Researcher: The target is fluoroacetyl-CoA thioesterase from Pseudomonadota.

Target sequence: MTSDLKPGRRHLQTLRVDDTLTVPAMTPAFAGFGDMPPVFATAFMVGFIEWACIEALRPFLGSHERTVGTHVDVSHVAATPVGMTVTADVELVAVEGRKLRFKVSCRDETGPIGEGFHERAVIDHDKFMARVLAKSGQAGPSPQ

Starting minibinder sequence: MTNEERERLVLAKVAALSGEYGVNLSLRVRFGDGRATYLLEVDTDDPALRRRVKRLFFEFVARV

Folding the sequences together gives this model.
Amino acid sequence: MTSDLKPGRRHLQTLRVDDTLTVPAMTPAFAGFGDMPPVFATAFMVGFIEWACIEALRPFLGSHERTVGTHVDVSHVAATPVGMTVTADVELVAVEGRKLRFKVSCRDETGPIGEGFHERAVIDHDKFMARVLAKSGQAGPSPQ
Amino acid sequence: MTNEERERLVLAKVAALSGEYGVNLSLRVRFGDGRATYLLEVDTDDPALRRRVKRLFFEFVARV
Repeated sequence: MTSDLKPGRRHLQTLRVDDTLTVPAMTPAFAGFGDMPPVFATAFMVGFIEWACIEALRPFLGSHERTVGTHVDVSHVAATPVGMTVTADVELVAVEGRKLRFKVSCRDETGPIGEGFHERAVIDHDKFMARVLAKSGQAGPSPQ
Repeated sequence: MTNEERERLVLAKVAALSGEYGVNLSLRVRFGDGRATYLLEVDTDDPALRRRVKRLFFEFVARV
């Protein structure tokens, strides 16, 4: 993580809503979603916000570093139909060691659809995966 | 016009271009020395569309 990663870093990302981003599109995983309204899913809005934060951070991370989401506190207060474009606007507002806090908002073509905060932690990929795999008792080759 | 007002106009322009041309856009904003600089990426395989959207965006930025 470079010293250039400071509060005030901002990223805007757009995404056109298609049929794959709707509530019923999650049916393979969540069978009860099949008869839900075919609008932009809250789960995909959260993923979209995470993506915007990940891309905002990418230039400031080392080759072995990644971030993982540690907190999501966002509202979703308006529905967006298929065919509209949504916009995520994310701003890094705090850096405390390896802990990162974003102020986030999402809009569609008619206005605001959600807002709140998202937190991520900077991790070393291999060390993180070794700890995760240790939970299953299936640690791979010992990390060096 | 304040830097905050200019930034809002620039961000609104990105959203408008994305909707008008049906392409996903990614904008990084860097603020330094009292000025904002922008890096725009256009998510398309069509090089003519990419050039057109970038041209329209940066022409707008130059006017604000």

Modeller: All structures and outcomes here are predicted rather than measured, and real binding may differ.

Researcher: Binder Leu25, in the first strand, hydrogen-bonds through its backbone to target Gln13 and Thr14. Could L25K cost the binder some of its grip?

Modeller: Yes, the predicted grip loosens, so the starting design remains the reference. The variant cannot be placed reliably on the target. Lysine could make the same backbone bonds, so those contacts don't explain the loss.

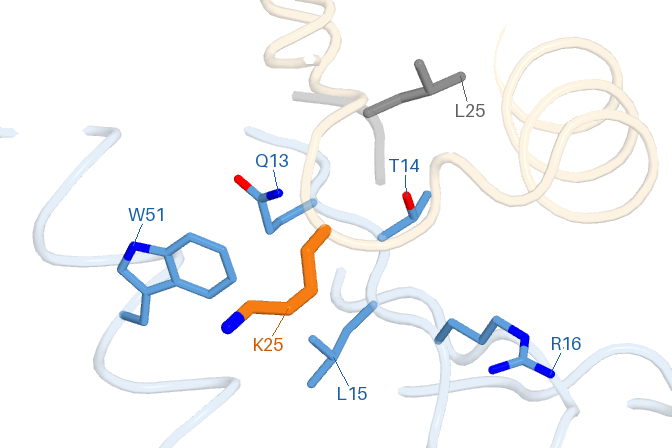
L25K overlaid on the reference pose, with the old side chain gray, the new one orange and target Gln13, Thr14, Leu15, Arg16 and Trp51 blue. The close-ups each come from a single predicted structure, whose polar contacts are dashed; the text goes by what most predictions agree on, which may be fewer bonds.

Researcher: Further along that strand, binder Leu27 pairs backbone to backbone with target Leu12. Which direction does affinity move with L27Y?

Modeller: Downward, by prediction, and no dependable pose emerges. The larger, more polar tyrosine may fit poorly beside target Leu12.

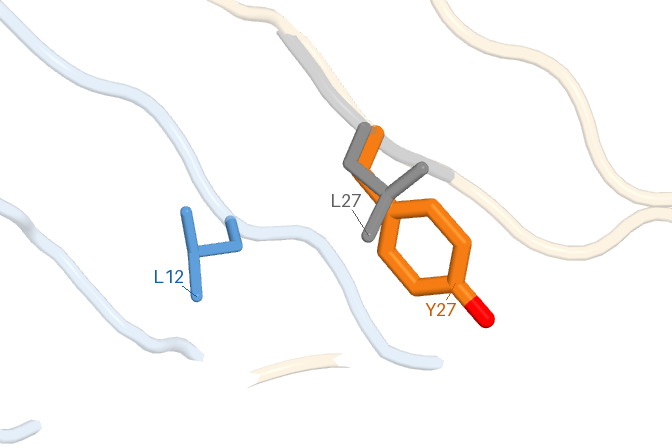
L27Y beside target Leu12.

Researcher: Binder Asn24, in the loop before the strand, rests against target Thr14 and Leu15 and hydrogen-bonds to the Arg16 backbone. Is N24T worth it?

Modeller: Not for binding; little change is expected, and asparagine stays. The variant's placement is uncertain, so I can't say whether threonine keeps those contacts.

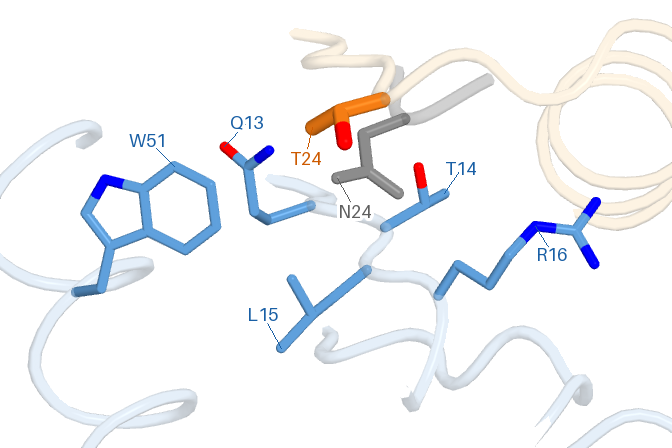
N24T near target Thr14, Leu15 and Arg16.

Researcher: Binder Ser18, in the first helix, touches and hydrogen-bonds to target Thr14. Tell me what S18H does to affinity.

Modeller: It lowers the predicted affinity. There is no trustworthy pose to inspect, but a histidine ring may be too large to bond where serine's small hydroxyl does.

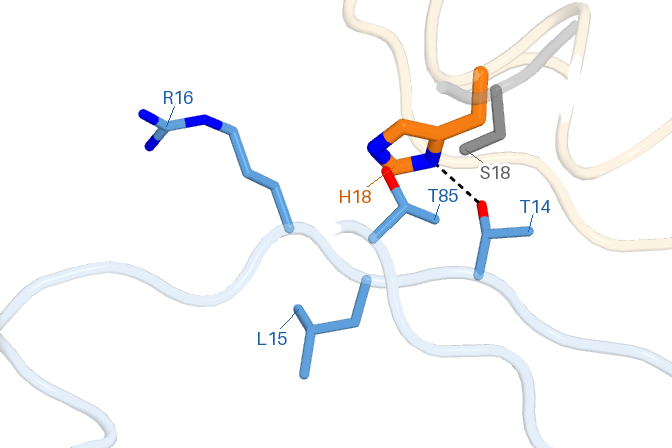
S18H near target Thr14, Leu15, Arg16 and Thr85.

Researcher: Binder Leu11, in the same helix, leans on target Leu12, while binder Leu25 makes its backbone bonds to target Gln13 and Thr14. Does L11F+L25F compromise recognition?

Modeller: No, predicted recognition is about the same, and neither change is kept. Binder Phe11 reaches target Arg10, Leu12 and Asp89, and binder Phe25 retains the backbone bonds. Both changes could be neutral, or their effects could cancel.

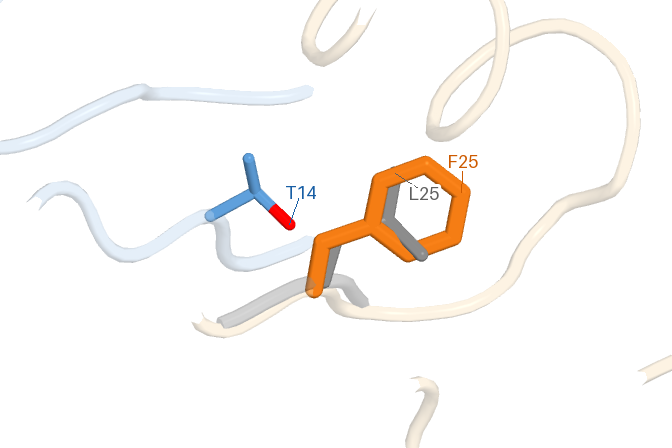
L25F beside target Thr14.

Researcher: Binder Glu7, also in the first helix, forms a salt bridge with target Arg10. Could E7H weaken the grip?

Modeller: No, the predicted grip tightens greatly, and this becomes the reference. Binder His7 hydrogen-bonds to target Arg10 and Asp89 and lies against Arg10 and Leu12. Histidine can both donate and accept hydrogen bonds, which probably suits these oppositely charged neighbours better than glutamate does.

Elsewhere, binder Glu4 gains a salt bridge with target Arg10, binder Leu11 meets target Asp89, and binder Arg30 meets target Arg9. Binder Val14 loses touch with target Leu12.

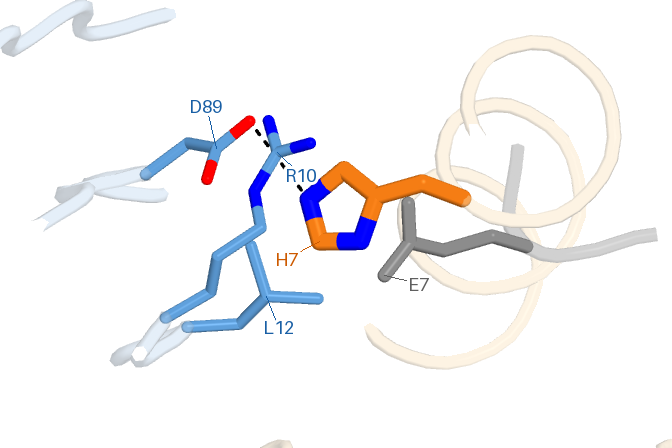
E7H among target Arg10, Leu12 and Asp89.

Researcher: Binder Asn24 contacts target Thr14, Leu15 and Arg16, and binder Ser26, in the strand, hydrogen-bonds to target His11 and Gln13. Which way does affinity move with N24Y+S26Y?

Modeller: Sharply downward in the prediction, with no reliable pose. Large rings may crowd places that small polar side chains occupied, though the loss can't be assigned to either change alone.

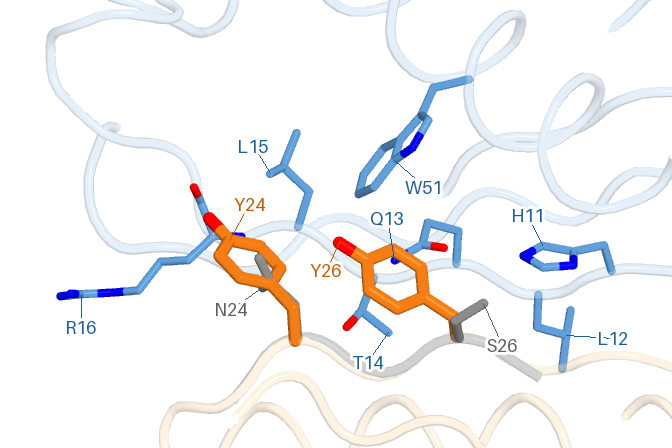
N24Y+S26Y overlaid on the reference pose, near target His11, Gln13, Thr14, Leu15 and Arg16.

Researcher: I'm thinking about S26D+R28W. Binder Ser26 bonds to target His11 and Gln13. Binder Arg28, on the same strand, touches target Pro59 and holds Glu55 by a salt bridge and a hydrogen bond to its backbone. Worth it?

Modeller: Probably not; binding is predicted to fall steeply. The binder has no convincing placement. Adding a negative charge while removing a positive one might be unfavorable near target Glu55, but this step doesn't separate the changes.

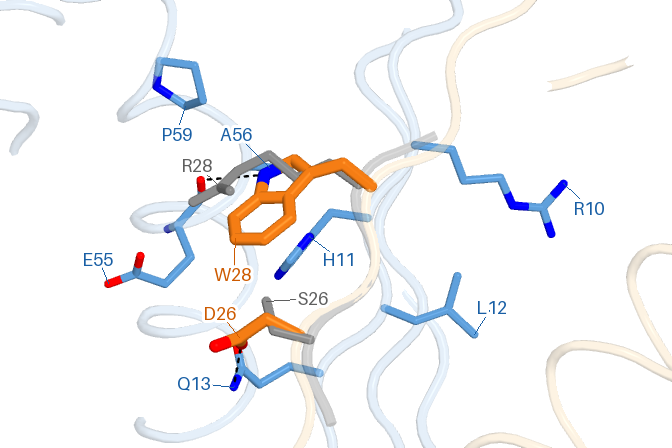
S26D+R28W near target His11, Gln13, Glu55 and Pro59.

Researcher: Binder His7 bonds to target Arg10 and Asp89 and touches Leu12, while binder Leu25 pairs with the target's Thr14 backbone. Tell me what H7Y+L25Q does to affinity.

Modeller: It greatly lowers the computed affinity. Binder Tyr7 still bonds to target Asp89 and touches Arg10, but loses the Arg10 hydrogen bond and the Leu12 contact. Binder Gln25 keeps the backbone bonds. Binder Val14 regains target Leu12, while binder Val29 stops packing against target Arg10. A poorer fit around that arginine may contribute, although either change could be responsible.

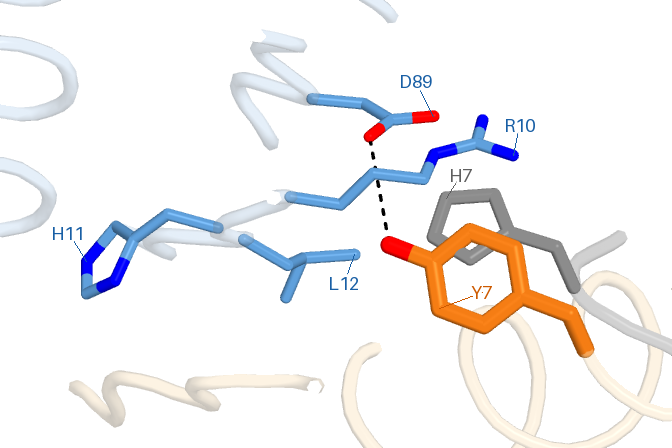
H7Y among target Arg10, His11, Leu12 and Asp89.

Researcher: Binder Glu4, early in the first helix, has a salt bridge to target Arg10. Does E4D compromise recognition?

Modeller: No, modelled recognition is essentially unaffected, and glutamate stays. The shorter aspartate makes no lasting target contact, which suggests this salt bridge contributes little.

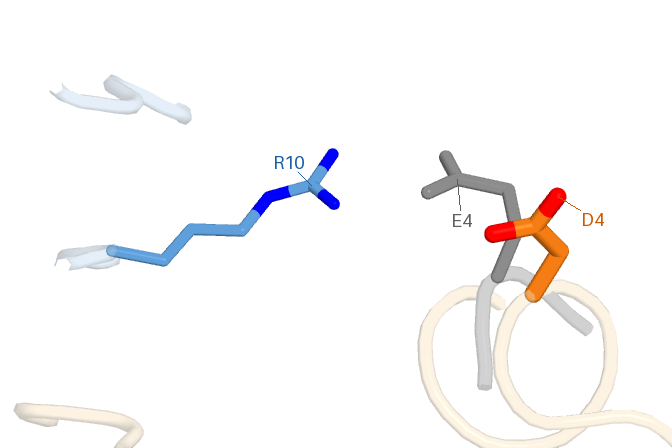
E4D near target Arg10.

Researcher: In the reference, binder Leu27 both pairs with the backbone of target Leu12 and nestles against that residue. Could L27M cost some grip?

Modeller: Yes, the predicted grip loosens a great deal, leaving no dependable pose. Methionine is hydrophobic too, but unbranched and more flexible. With tyrosine also losing, leucine's particular shape seems to matter.

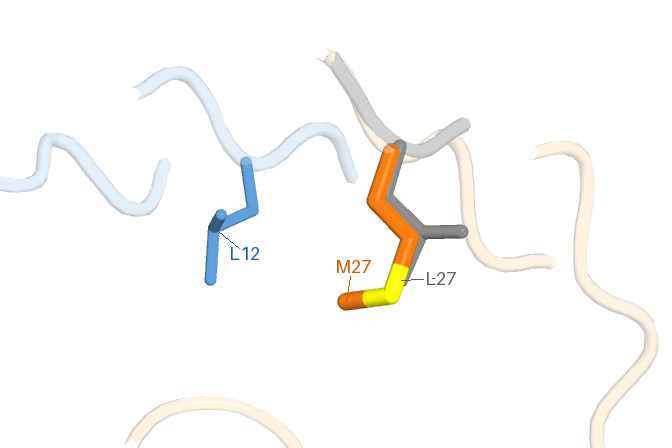
L27M beside target Leu12.

Researcher: Binder Asn24 lies against target Thr14 and Leu15 and bonds to the Arg16 backbone. Where does affinity go with N24A?

Modeller: Far downward, by prediction, and the pose is uncertain. Alanine offers little packing surface and no side-chain hydrogen bond. Since threonine was tolerated in the starting design, this loop position may need a modestly sized polar residue.

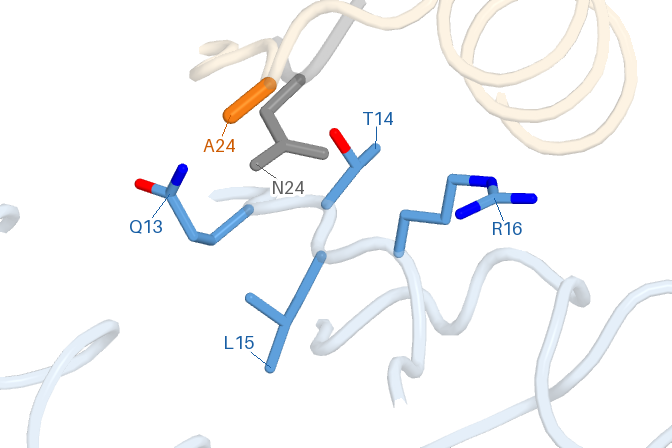
N24A near target Gln13, Thr14, Leu15 and Arg16.

Researcher: Binder His7 engages target Arg10, Leu12 and Asp89, whereas binder Lys13, in the same helix, has no persistent target contact. Is H7F+K13E worth making?

Modeller: Probably not; a large fall in binding is predicted, with no reliable placement. Phenylalanine cannot make histidine's side-chain hydrogen bonds, a plausible cause, but the charge reversal at binder position 13 could also matter.

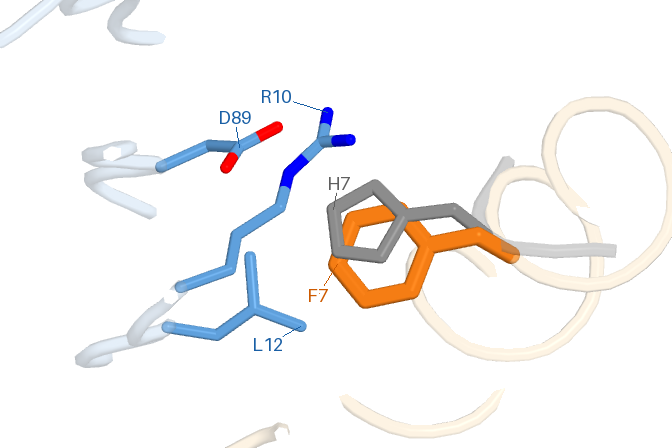
H7F among target Arg10, Leu12 and Asp89.

Researcher: Binder Leu25 meets target Gln13 and Thr14 through its backbone. Tell me what L25Q alone does to affinity.

Modeller: It lowers the predicted affinity sharply, and the pose is unresolved. This change could therefore have been enough to sink H7Y+L25Q. Leucine may help hold the binder's own strand in position, though the target contacts don't show that.

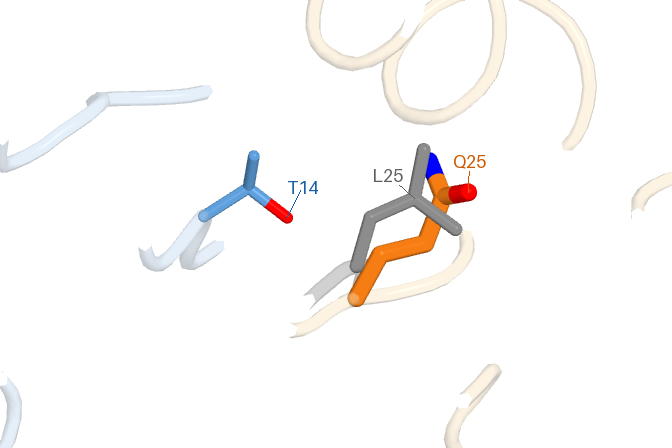
L25Q beside target Thr14.

Researcher: Does L25F alone, at that same binder position paired with target Thr14, compromise recognition?

Modeller: Yes, predicted recognition suffers badly, and no trustworthy pose remains. Being hydrophobic is apparently not enough here. The same change was tolerated alongside L11F in the starting design, so its effect seems to depend on context; the contacts don't explain how.

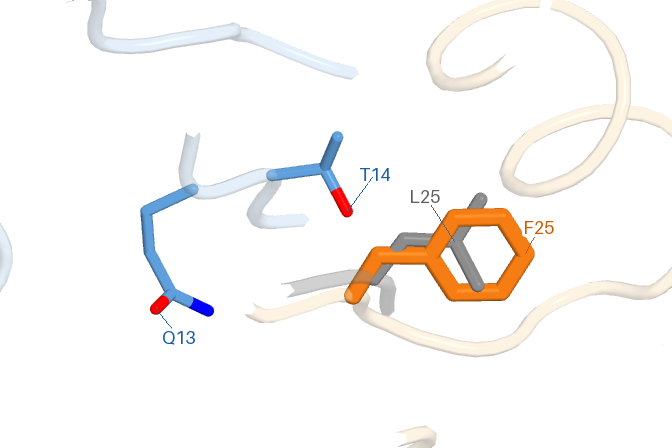
L25F beside target Gln13 and Thr14.

Researcher: Binder Arg30, at the end of the strand, lies against target Arg9, putting like charges close together. Could R30D loosen the grip?

Modeller: No, the predicted grip tightens, and R30D joins E7H in the reference. Binder Asp30 forms a salt bridge with target Arg9, so repulsion has probably become attraction. The gain comes even though binder Arg28 loses its salt bridge and hydrogen bond to target Glu55.

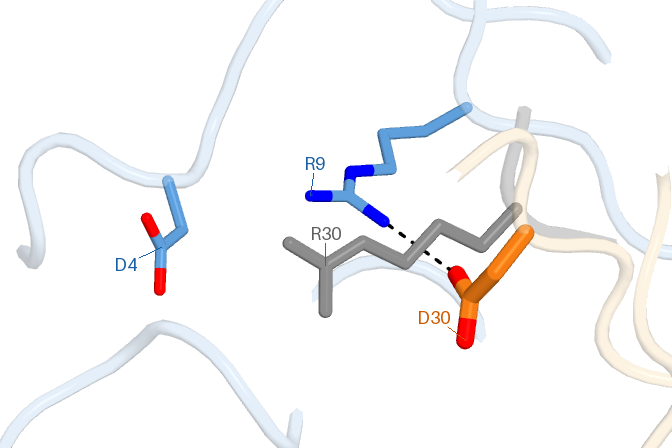
R30D near target Asp4 and Arg9.

Researcher: Binder Arg28 now touches only target Pro59, and binder Phe31, in the loop after the strand, just grazes target Gly8. Which direction does affinity move with R28W+F31P?

Modeller: Strongly upward in the prediction, and both changes enter the reference. Binder Trp28 lies against target His11, Glu55, Ala56 and Pro59 and hydrogen-bonds to the Glu55 backbone. Binder Pro31 settles against target Gly8 and Arg9.

Binder His7 adds packing with target Asp89, binder Leu11 reaches target Arg107, and the backbone of binder Leu27 bonds to target His11. Meanwhile, binder Asn24 leaves target Leu15, and binder Ser26 loses its bond to target His11.

The broad indole probably fills the space between the target's strand and helix, while proline may stiffen the loop, but neither can be credited alone. This also casts suspicion on S26D in the earlier S26D+R28W pair, although the background differed.

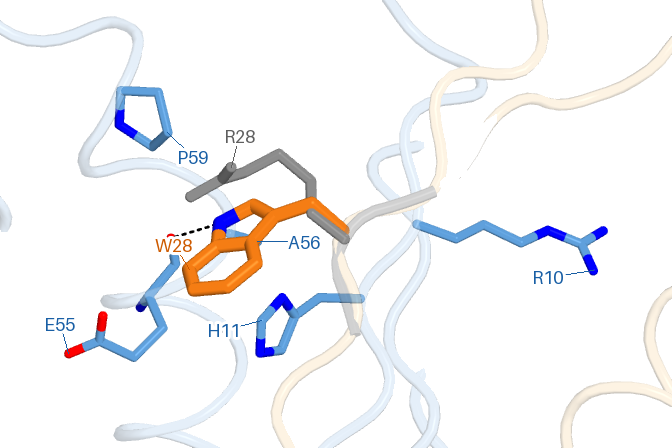
R28W among target His11, Glu55, Ala56 and Pro59.

Researcher: Binder Asn24 still touches target Thr14 and bonds to the Arg16 backbone. Would N24D be worth it?

Modeller: Not for binding; no real change is expected, so asparagine stays. Binder Asp24 keeps the same contacts, probably because it is similar in size and can also accept a hydrogen bond.

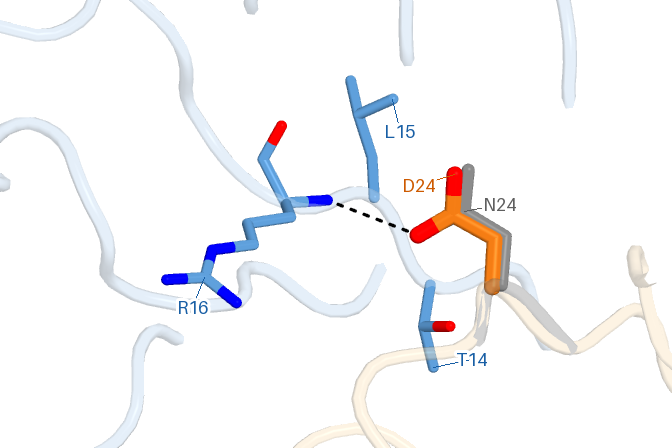
N24D near target Thr14, Leu15 and Arg16.

Researcher: Which design comes out best overall?

Modeller: The one carrying E7H+R28W+R30D+F31P. It is predicted to bind far better than the start, with a confidently modelled interface.

Its sequence: MTNEERHRLVLAKVAALSGEYGVNLSLWVDPGDGRATYLLEVDTDDPALRRRVKRLFFEFVARV

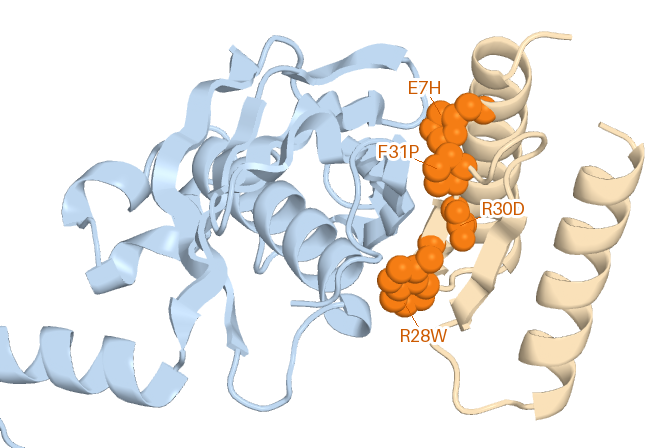
The whole final complex, with the target pale blue, the binder pale orange and the side chains that differ from the start as orange spheres.

Researcher: What does this target want from a binder?

Modeller: The predictions favor a binder strand whose positions 25, 27 and 29 pair with the backbones of target Thr14, Leu12 and Arg10. Leucine is preferred at binder positions 25 and 27, where even other hydrophobic residues can be costly. A position that bonds through its backbone can still be particular about its side chain.

On the binder's helix, they favor histidine at 7 to link target Arg10 and Asp89, with Leu11 providing hydrophobic packing nearby. The salt bridge from binder position 4 appears dispensable. At the strand's far end, they favor an acidic residue at 30 facing target Arg9, and the combination of tryptophan at 28, against the target's helix, with proline at 31.

Small polar side chains suit binder positions 18, 24 and 26. The predictions argue against histidine at 18, alanine at 24, lysine or glutamine at 25, and a positive charge facing target Arg9. Larger aromatics at binder position 7, tyrosines at 24 and 26, and aspartate at 26 also look risky, though that evidence comes only from paired changes.